# Mutating a minibinder against peptide deformylase

The target is peptide deformylase from the Patescibacteria group: MAIRKIVTEGDPVLRTRTREIDTSELKGGGLATLVDDMIETMRSAQGVGLAAPQIGEGIRLFVAETPDGPIALANAEIVKRSRKTVRDEEGCLSIPGKFDRVTRAKSVTIRARMISGEPIEFTAHDFFARVIQHEIDHLDGILFVDRLNGPEK

The starting binder, and first baseline: MDKEEEELFKELRELYKKNPPKSSAMRELVEEFVESYKNGKPLNIELLKRFIEVFKKGERMVFK

All structures and binding outcomes here are computed predictions, not assay measurements.

## Serine 36 to leucine and lysine 64 to methionine

What happens when two polar binder residues turn hydrophobic? Predicted binding is stronger, and this variant becomes the baseline.

In helix 2, Leu36 trades serine's hydrogen bond to target Asp68 for packing against Pro67 and Asp68. At the tip of the binder's tail, lysine lies against target Gly49 and Cys92. Methionine instead settles among target Glu90, Arg130, Val131 and His134, with backbone hydrogen bonds to Gly91 and His134. It largely takes over the site of binder Phe63, which shifts toward target Leu93 and Phe99. Either mutation, or both, could explain the gain.

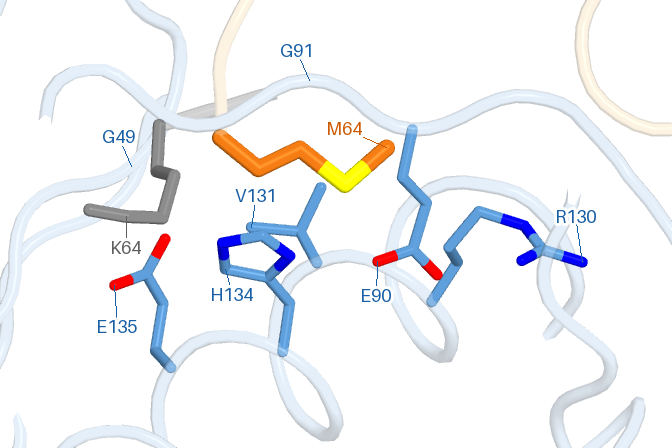
Lysine 64 (gray) to methionine (orange), with target residues including Glu90, Val131 and His134 in blue. In every panel, a dashed line is a polar contact in that particular model; some don't hold up in repeat predictions, and the text doesn't count them.

## Phenylalanine 63 to proline

How does the tail respond to proline here? The modelled interface improves, and the mutation is kept.

Like phenylalanine, proline touches target Cys92, Leu93 and Phe99 and pairs its backbone with Val48, but it meets Gly47 in place of Gly91. With such similar contacts, the benefit may come from stiffening the tail in its bound shape.

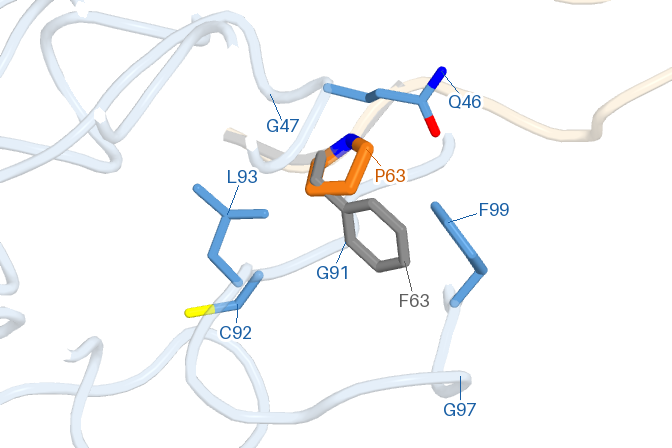
Phenylalanine 63 to proline, beside target Gly47, Cys92, Leu93 and Phe99.

## Alanine 25 to threonine

What does a branched, hydroxyl-bearing residue do in helix 2? It is predicted to strengthen binding and joins the baseline.

Threonine retains alanine's contact with target Phe127 and its backbone hydrogen bond to target Asp88. Its side chain also packs against Asp88 and hydrogen-bonds to it. A hydroxyl is a good donor for a carboxylate, which probably explains the gain.

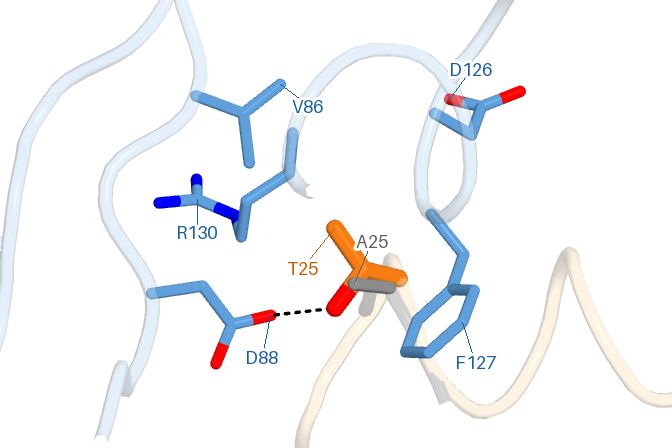
Alanine 25 to threonine, near target Asp88 and Phe127.

## Arginine 60 to proline

What about a proline earlier in the tail? Predicted binding is weaker, so arginine stays.

Both residues rest against target Glu89 and Phe99, but only arginine forms a salt bridge with Glu89 and a hydrogen bond to the Phe99 backbone. Any added rigidity apparently fails to repay those losses.

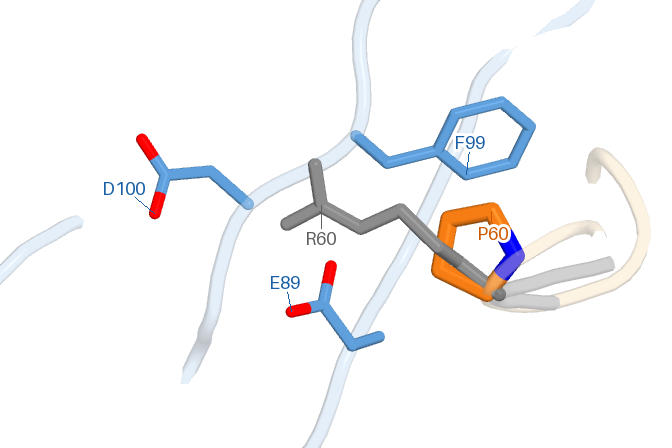
Arginine 60 to proline, with target Glu89 and Phe99.

## Arginine 50 to glutamine

How does a neutral amide compare in helix 3? The modelled interface deteriorates sharply, and the baseline stands.

Arginine lies along target Gln46 and hydrogen-bonds to its backbone. The shorter glutamine bonds to the backbone of target Gly47 instead and gives up the packing. Binder Arg60 also loses its bond to target Phe99. Arginine's reach may matter, though these changes seem modest for so large a drop.

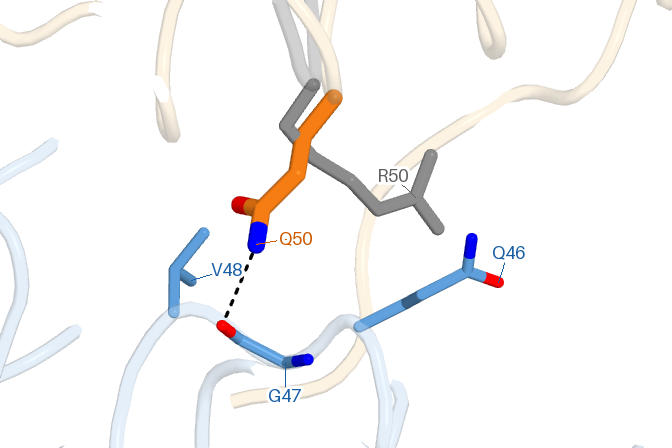
Arginine 50 to glutamine, beside target Gln46 and Gly47.

## Leucine 29 to arginine

What if this helix 2 position carries a charge? Predicted binding is much weaker, and leucine remains.

Arginine keeps leucine's contact with target Phe127 and also reaches Pro67, while binder Arg60 lets go of target Phe99. Placing a charge against nonpolar rings probably costs hydration that they cannot replace.

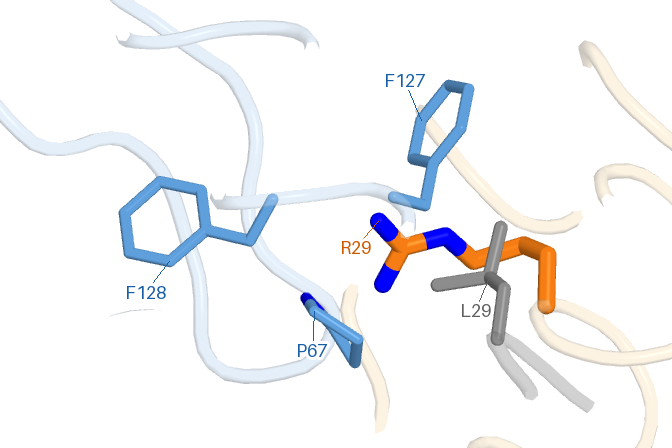
Leucine 29 to arginine, near target Pro67 and Phe127.

## Leucine 36 to alanine

What follows from trimming this side chain? The mutation is predicted to weaken binding and is dropped.

Leucine covers target Pro67 and Asp68, whereas alanine makes no lasting contact. Binder Glu32 and Asn44 lose some packing on that same loop. This single change suggests that leucine's bulk contributes in its own right.

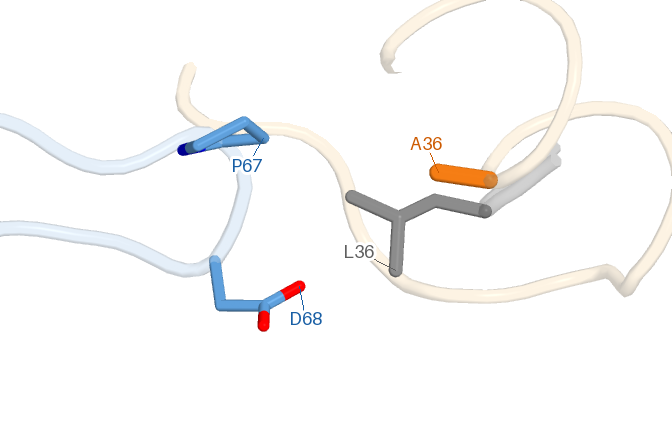
Leucine 36 to alanine, with target Pro67 and Asp68.

## Leucine 43 to glutamine

Does a polar residue in the loop before helix 3 make a difference? Predicted binding becomes far weaker, so the baseline is unchanged.

Either residue only grazes target Pro67, so direct contacts do not explain the result. Binder Asn44, Arg60 and Pro63 all lose interactions, hinting that leucine supports the binder's own shape.

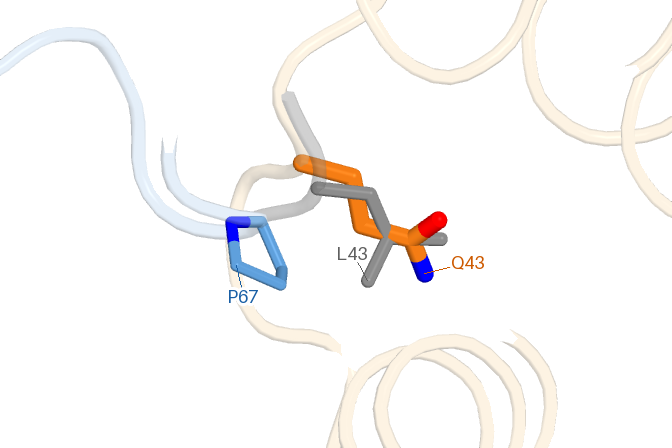
Leucine 43 to glutamine, near target Pro67.

## Proline 63 to leucine

How does a more flexible hydrophobic residue fare here? The modelled interface deteriorates, and proline is retained.

Leucine preserves the backbone bond to target Val48 and the contacts with Cys92, Leu93 and Phe99. Its neighbours gain backbone bonds, but binder Phe51 leaves target Phe127 and binder Met61 leaves target Glu89. Proline's advantage over both leucine and phenylalanine suggests that backbone restraint counts for more than bulk.

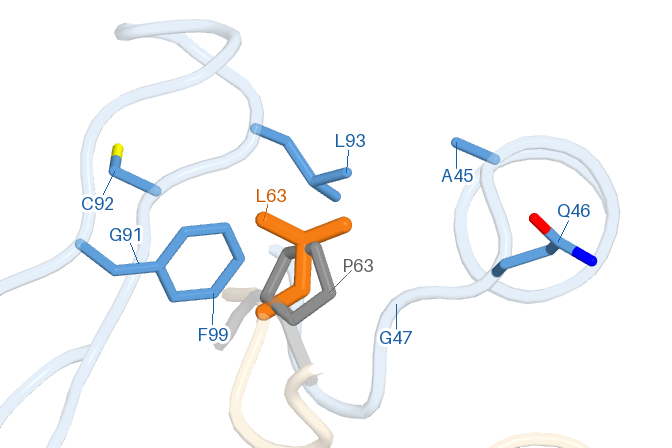
Proline 63 to leucine, beside target Gly91, Cys92, Leu93 and Phe99.

## Leucine 29 to methionine and glutamate 32 to phenylalanine

What comes of giving helix 2 more nonpolar surface? Together, the mutations are predicted to weaken binding greatly, and neither is kept.

Met29 adds target Pro67 to leucine's Phe127 contact, and Phe32 touches Pro67 as glutamate does. Elsewhere, interactions with target Asp68 and Phe99 are lost. Both longer replacements for Leu29 may crowd the site, but Phe32 could equally be responsible here.

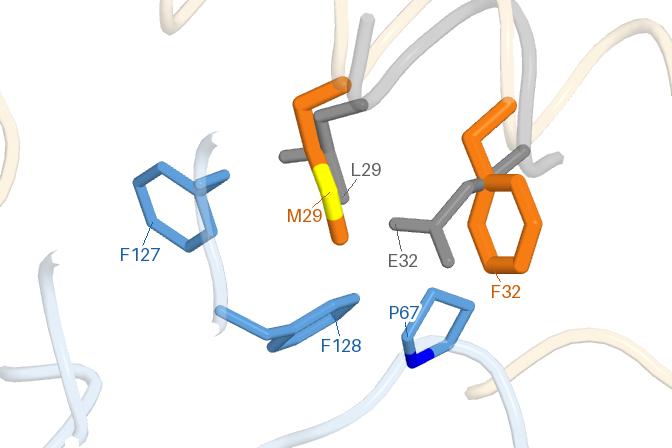
Leucine 29 to methionine and glutamate 32 to phenylalanine, with target Pro67 and Phe127.

## Methionine 64 to tyrosine

What if the tail ends in an aromatic ring? Predicted binding is much weaker, and methionine stays.

Tyrosine keeps methionine's partners and adds target Val48 and Gly49, but binder Pro63 loses target Gly47 and Arg60 loses its bond to target Phe99. The rigid ring may fit only by displacing the tail: touching more residues need not mean fitting better.

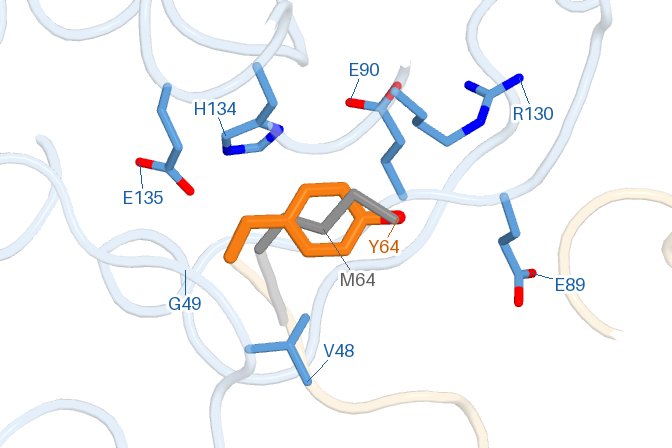
Methionine 64 to tyrosine, among target Val48, Glu90, Arg130 and His134.

## Methionine 64 to asparagine

How does a short polar side chain do instead? The modelled interface deteriorates severely, and the variant is set aside.

Asparagine abandons methionine's pocket around target Val131 and His134 to bond with the backbones of target Gln46, Val48 and Leu93. Binder Ser23 and Thr25 also lose interactions with target Asp88. The amide seems too short and polar to anchor the tail in that pocket.

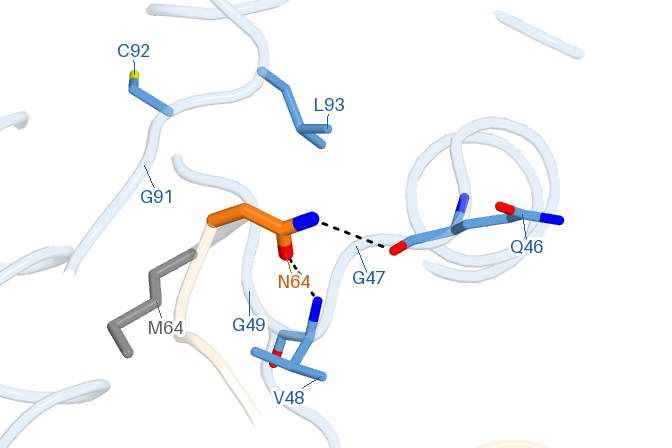
Methionine 64 to asparagine, near target Gln46, Val48 and Leu93.

## Methionine 64 to glutamine

And an amide closer to methionine's length? Predicted binding is weaker than the baseline's, so Met64 remains.

The binder shifts on the target. Glutamine also leaves the pocket, pairing its backbone with target Val48 and Gly49 and resting against Gly91, Cys92, Leu93 and Phe99. Hydrogen bonds to target Asp88 are lost too. The pocket appears to prefer a chain that is both flexible and nonpolar.

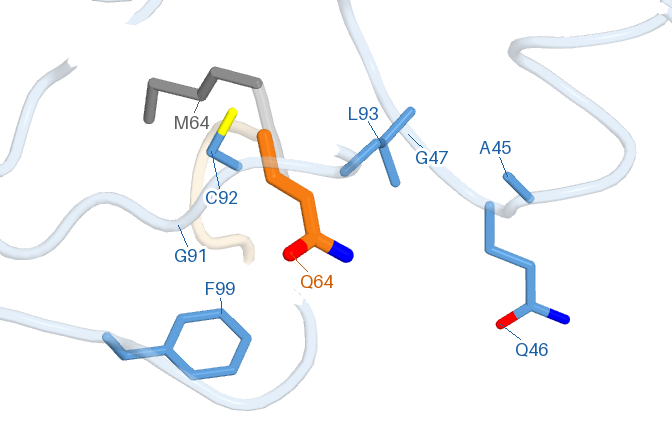
Methionine 64 to glutamine, beside target Gly91, Cys92, Leu93 and Phe99.

## Glutamate 28 to arginine and asparagine 44 to tyrosine

What do a charge reversal in helix 2 and a ring in the following loop achieve? They are predicted to weaken binding substantially, and both are discarded.

Arg28 turns a like-charge encounter with target Asp126 into a salt bridge, but approaches the positive target Lys106. Tyr44 hydrogen-bonds to target Arg43 and Glu65, yet lacks asparagine's bonds to the backbone of target Thr66 and Pro67. Binder Glu32, Phe33 and Leu36 all come off Pro67. Disruption around that loop is a plausible cause, although the mutations' effects cannot be separated.

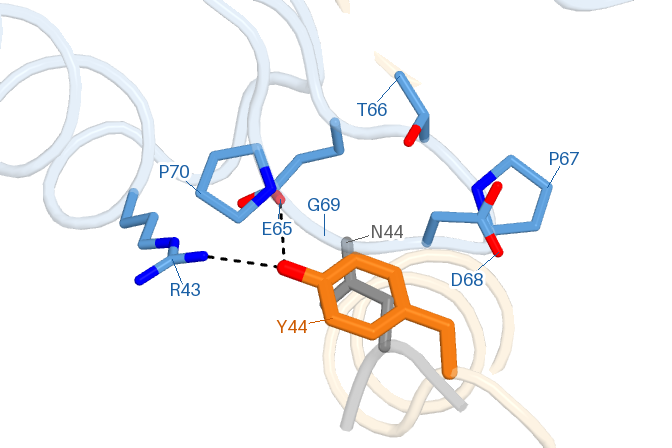
Asparagine 44 to tyrosine, with target Arg43, Glu65, Thr66 and Pro67.

## Glutamate 46 to tyrosine

What happens when a ring replaces an acid in helix 3? Predicted binding is stronger, making this the new baseline.

Tyrosine keeps glutamate's contact with target Arg43, adds packing against target Glu65 and hydrogen-bonds to the backbone of target Gly47. A broad ring with a polar tip probably suits this patch, and removing a negative charge near Glu65 may help.

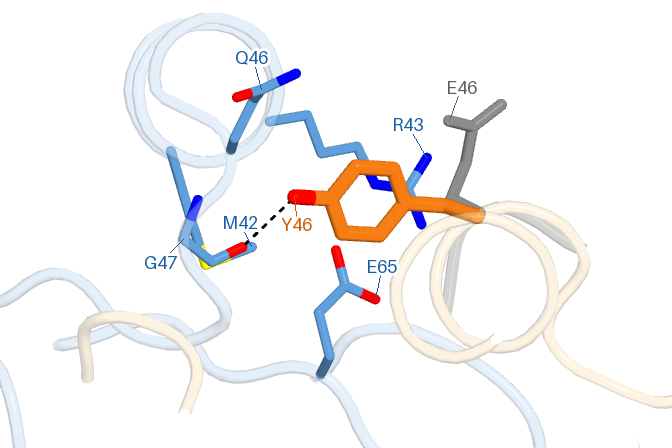
Glutamate 46 to tyrosine, near target Arg43, Gly47 and Glu65.

## Valine 62 to proline

What do adjacent prolines do in the tail? Predicted binding is essentially unchanged, and the baseline keeps valine.

Valine touches target Val48 and Phe127, while proline touches only Val48. Binder Met61 gains a backbone bond to target Glu89 but loses contact with target Phe99. Gains and losses appear to cancel.

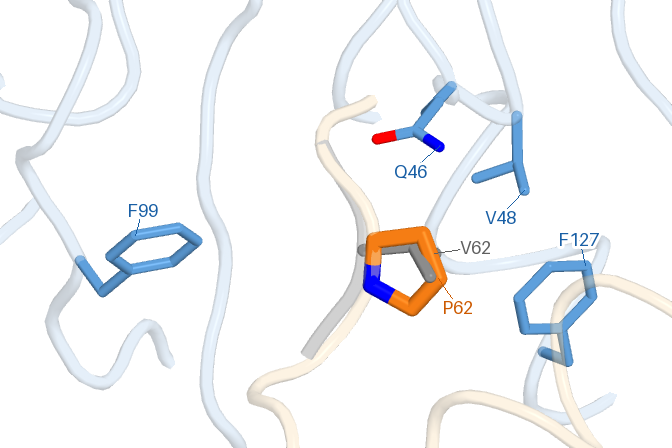
Valine 62 to proline, beside target Val48 and Phe127.

## Arginine 60 to proline, with Tyr46 present

How does this mutation behave on the updated baseline? The modelled interface deteriorates again, and Arg60 stays.

Proline touches only target Phe99, giving up arginine's bond to that backbone and all contact with target Glu89. The repeated result supports a role for arginine's polar interactions.

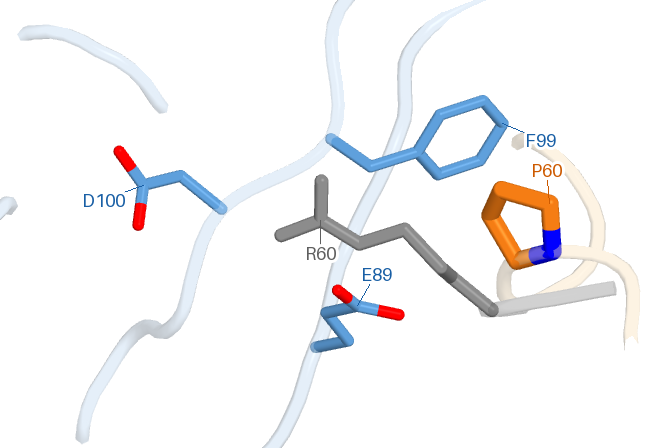
Arginine 60 to proline, near target Glu89, Phe99 and Asp100.

## Lysine 49 to arginine

Does swapping one positive residue for another in helix 3 matter? Predicted binding stays about level, and lysine is retained.

Neither side chain makes persistent contact with the target, and the charge is conserved, which probably explains the indifference.

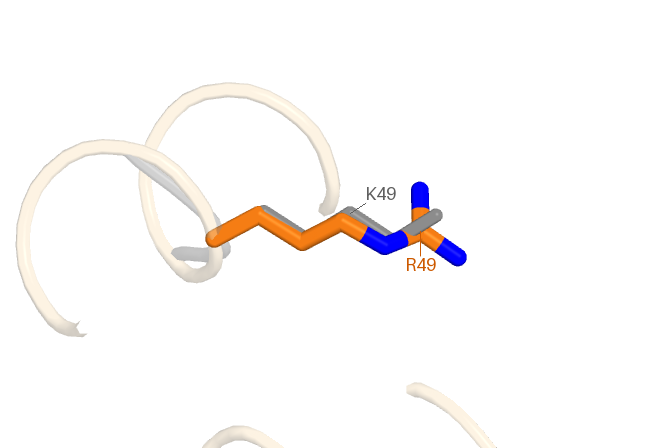
Lysine 49 to arginine, with no target residue close enough to draw.

## What the predictions favor

The best design carries Thr25, Leu36, Tyr46, Pro63 and Met64. Its predicted binding is far stronger than the starting binder's, and its interface is modelled with confidence.

Its sequence is: MDKEEEELFKELRELYKKNPPKSSTMRELVEEFVELYKNGKPLNIYLLKRFIEVFKKGERMVPM

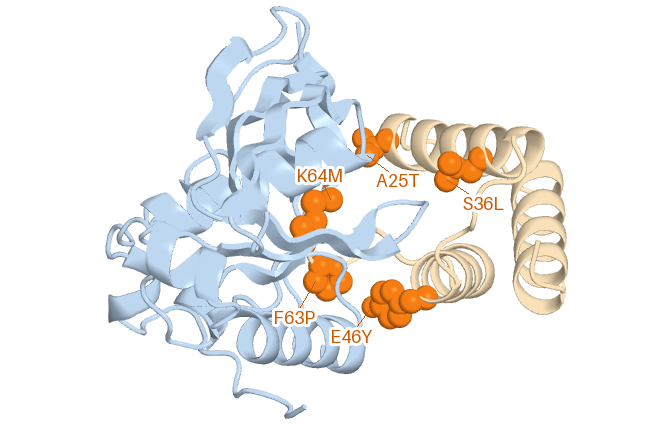
The final complex, with the target pale blue, the binder pale orange and side chains that differ from the start as orange spheres.

In the binder's tail, the predictions favor flexible, nonpolar Met64 in the pocket of target Glu90, Arg130, Val131 and His134. Before it, they favor a restrained Pro63 pairing with the backbone of target Val48, and a positive Arg60 facing target Glu89.

Along the binder's helices, they favor a small hydrogen-bond donor at 25 for target Asp88, leucine at 29 for target Phe127, and leucine at 36 for target Pro67 and Asp68. Tyrosine at 46 suits target Arg43 and Glu65, while a long arginine at 50 suits target Gln46. In the binder's connecting loop, Leu43 is preferred despite scant contact, and Asn44 probably helps by bonding to the target's backbone.

The predictions argue against tyrosine or an amide at binder position 64, proline at 60, arginine at 29, alanine at 36 and glutamine at 43 or 50. They also discourage adding local contacts at the expense of the hold on target Pro67, Asp88 or Phe99.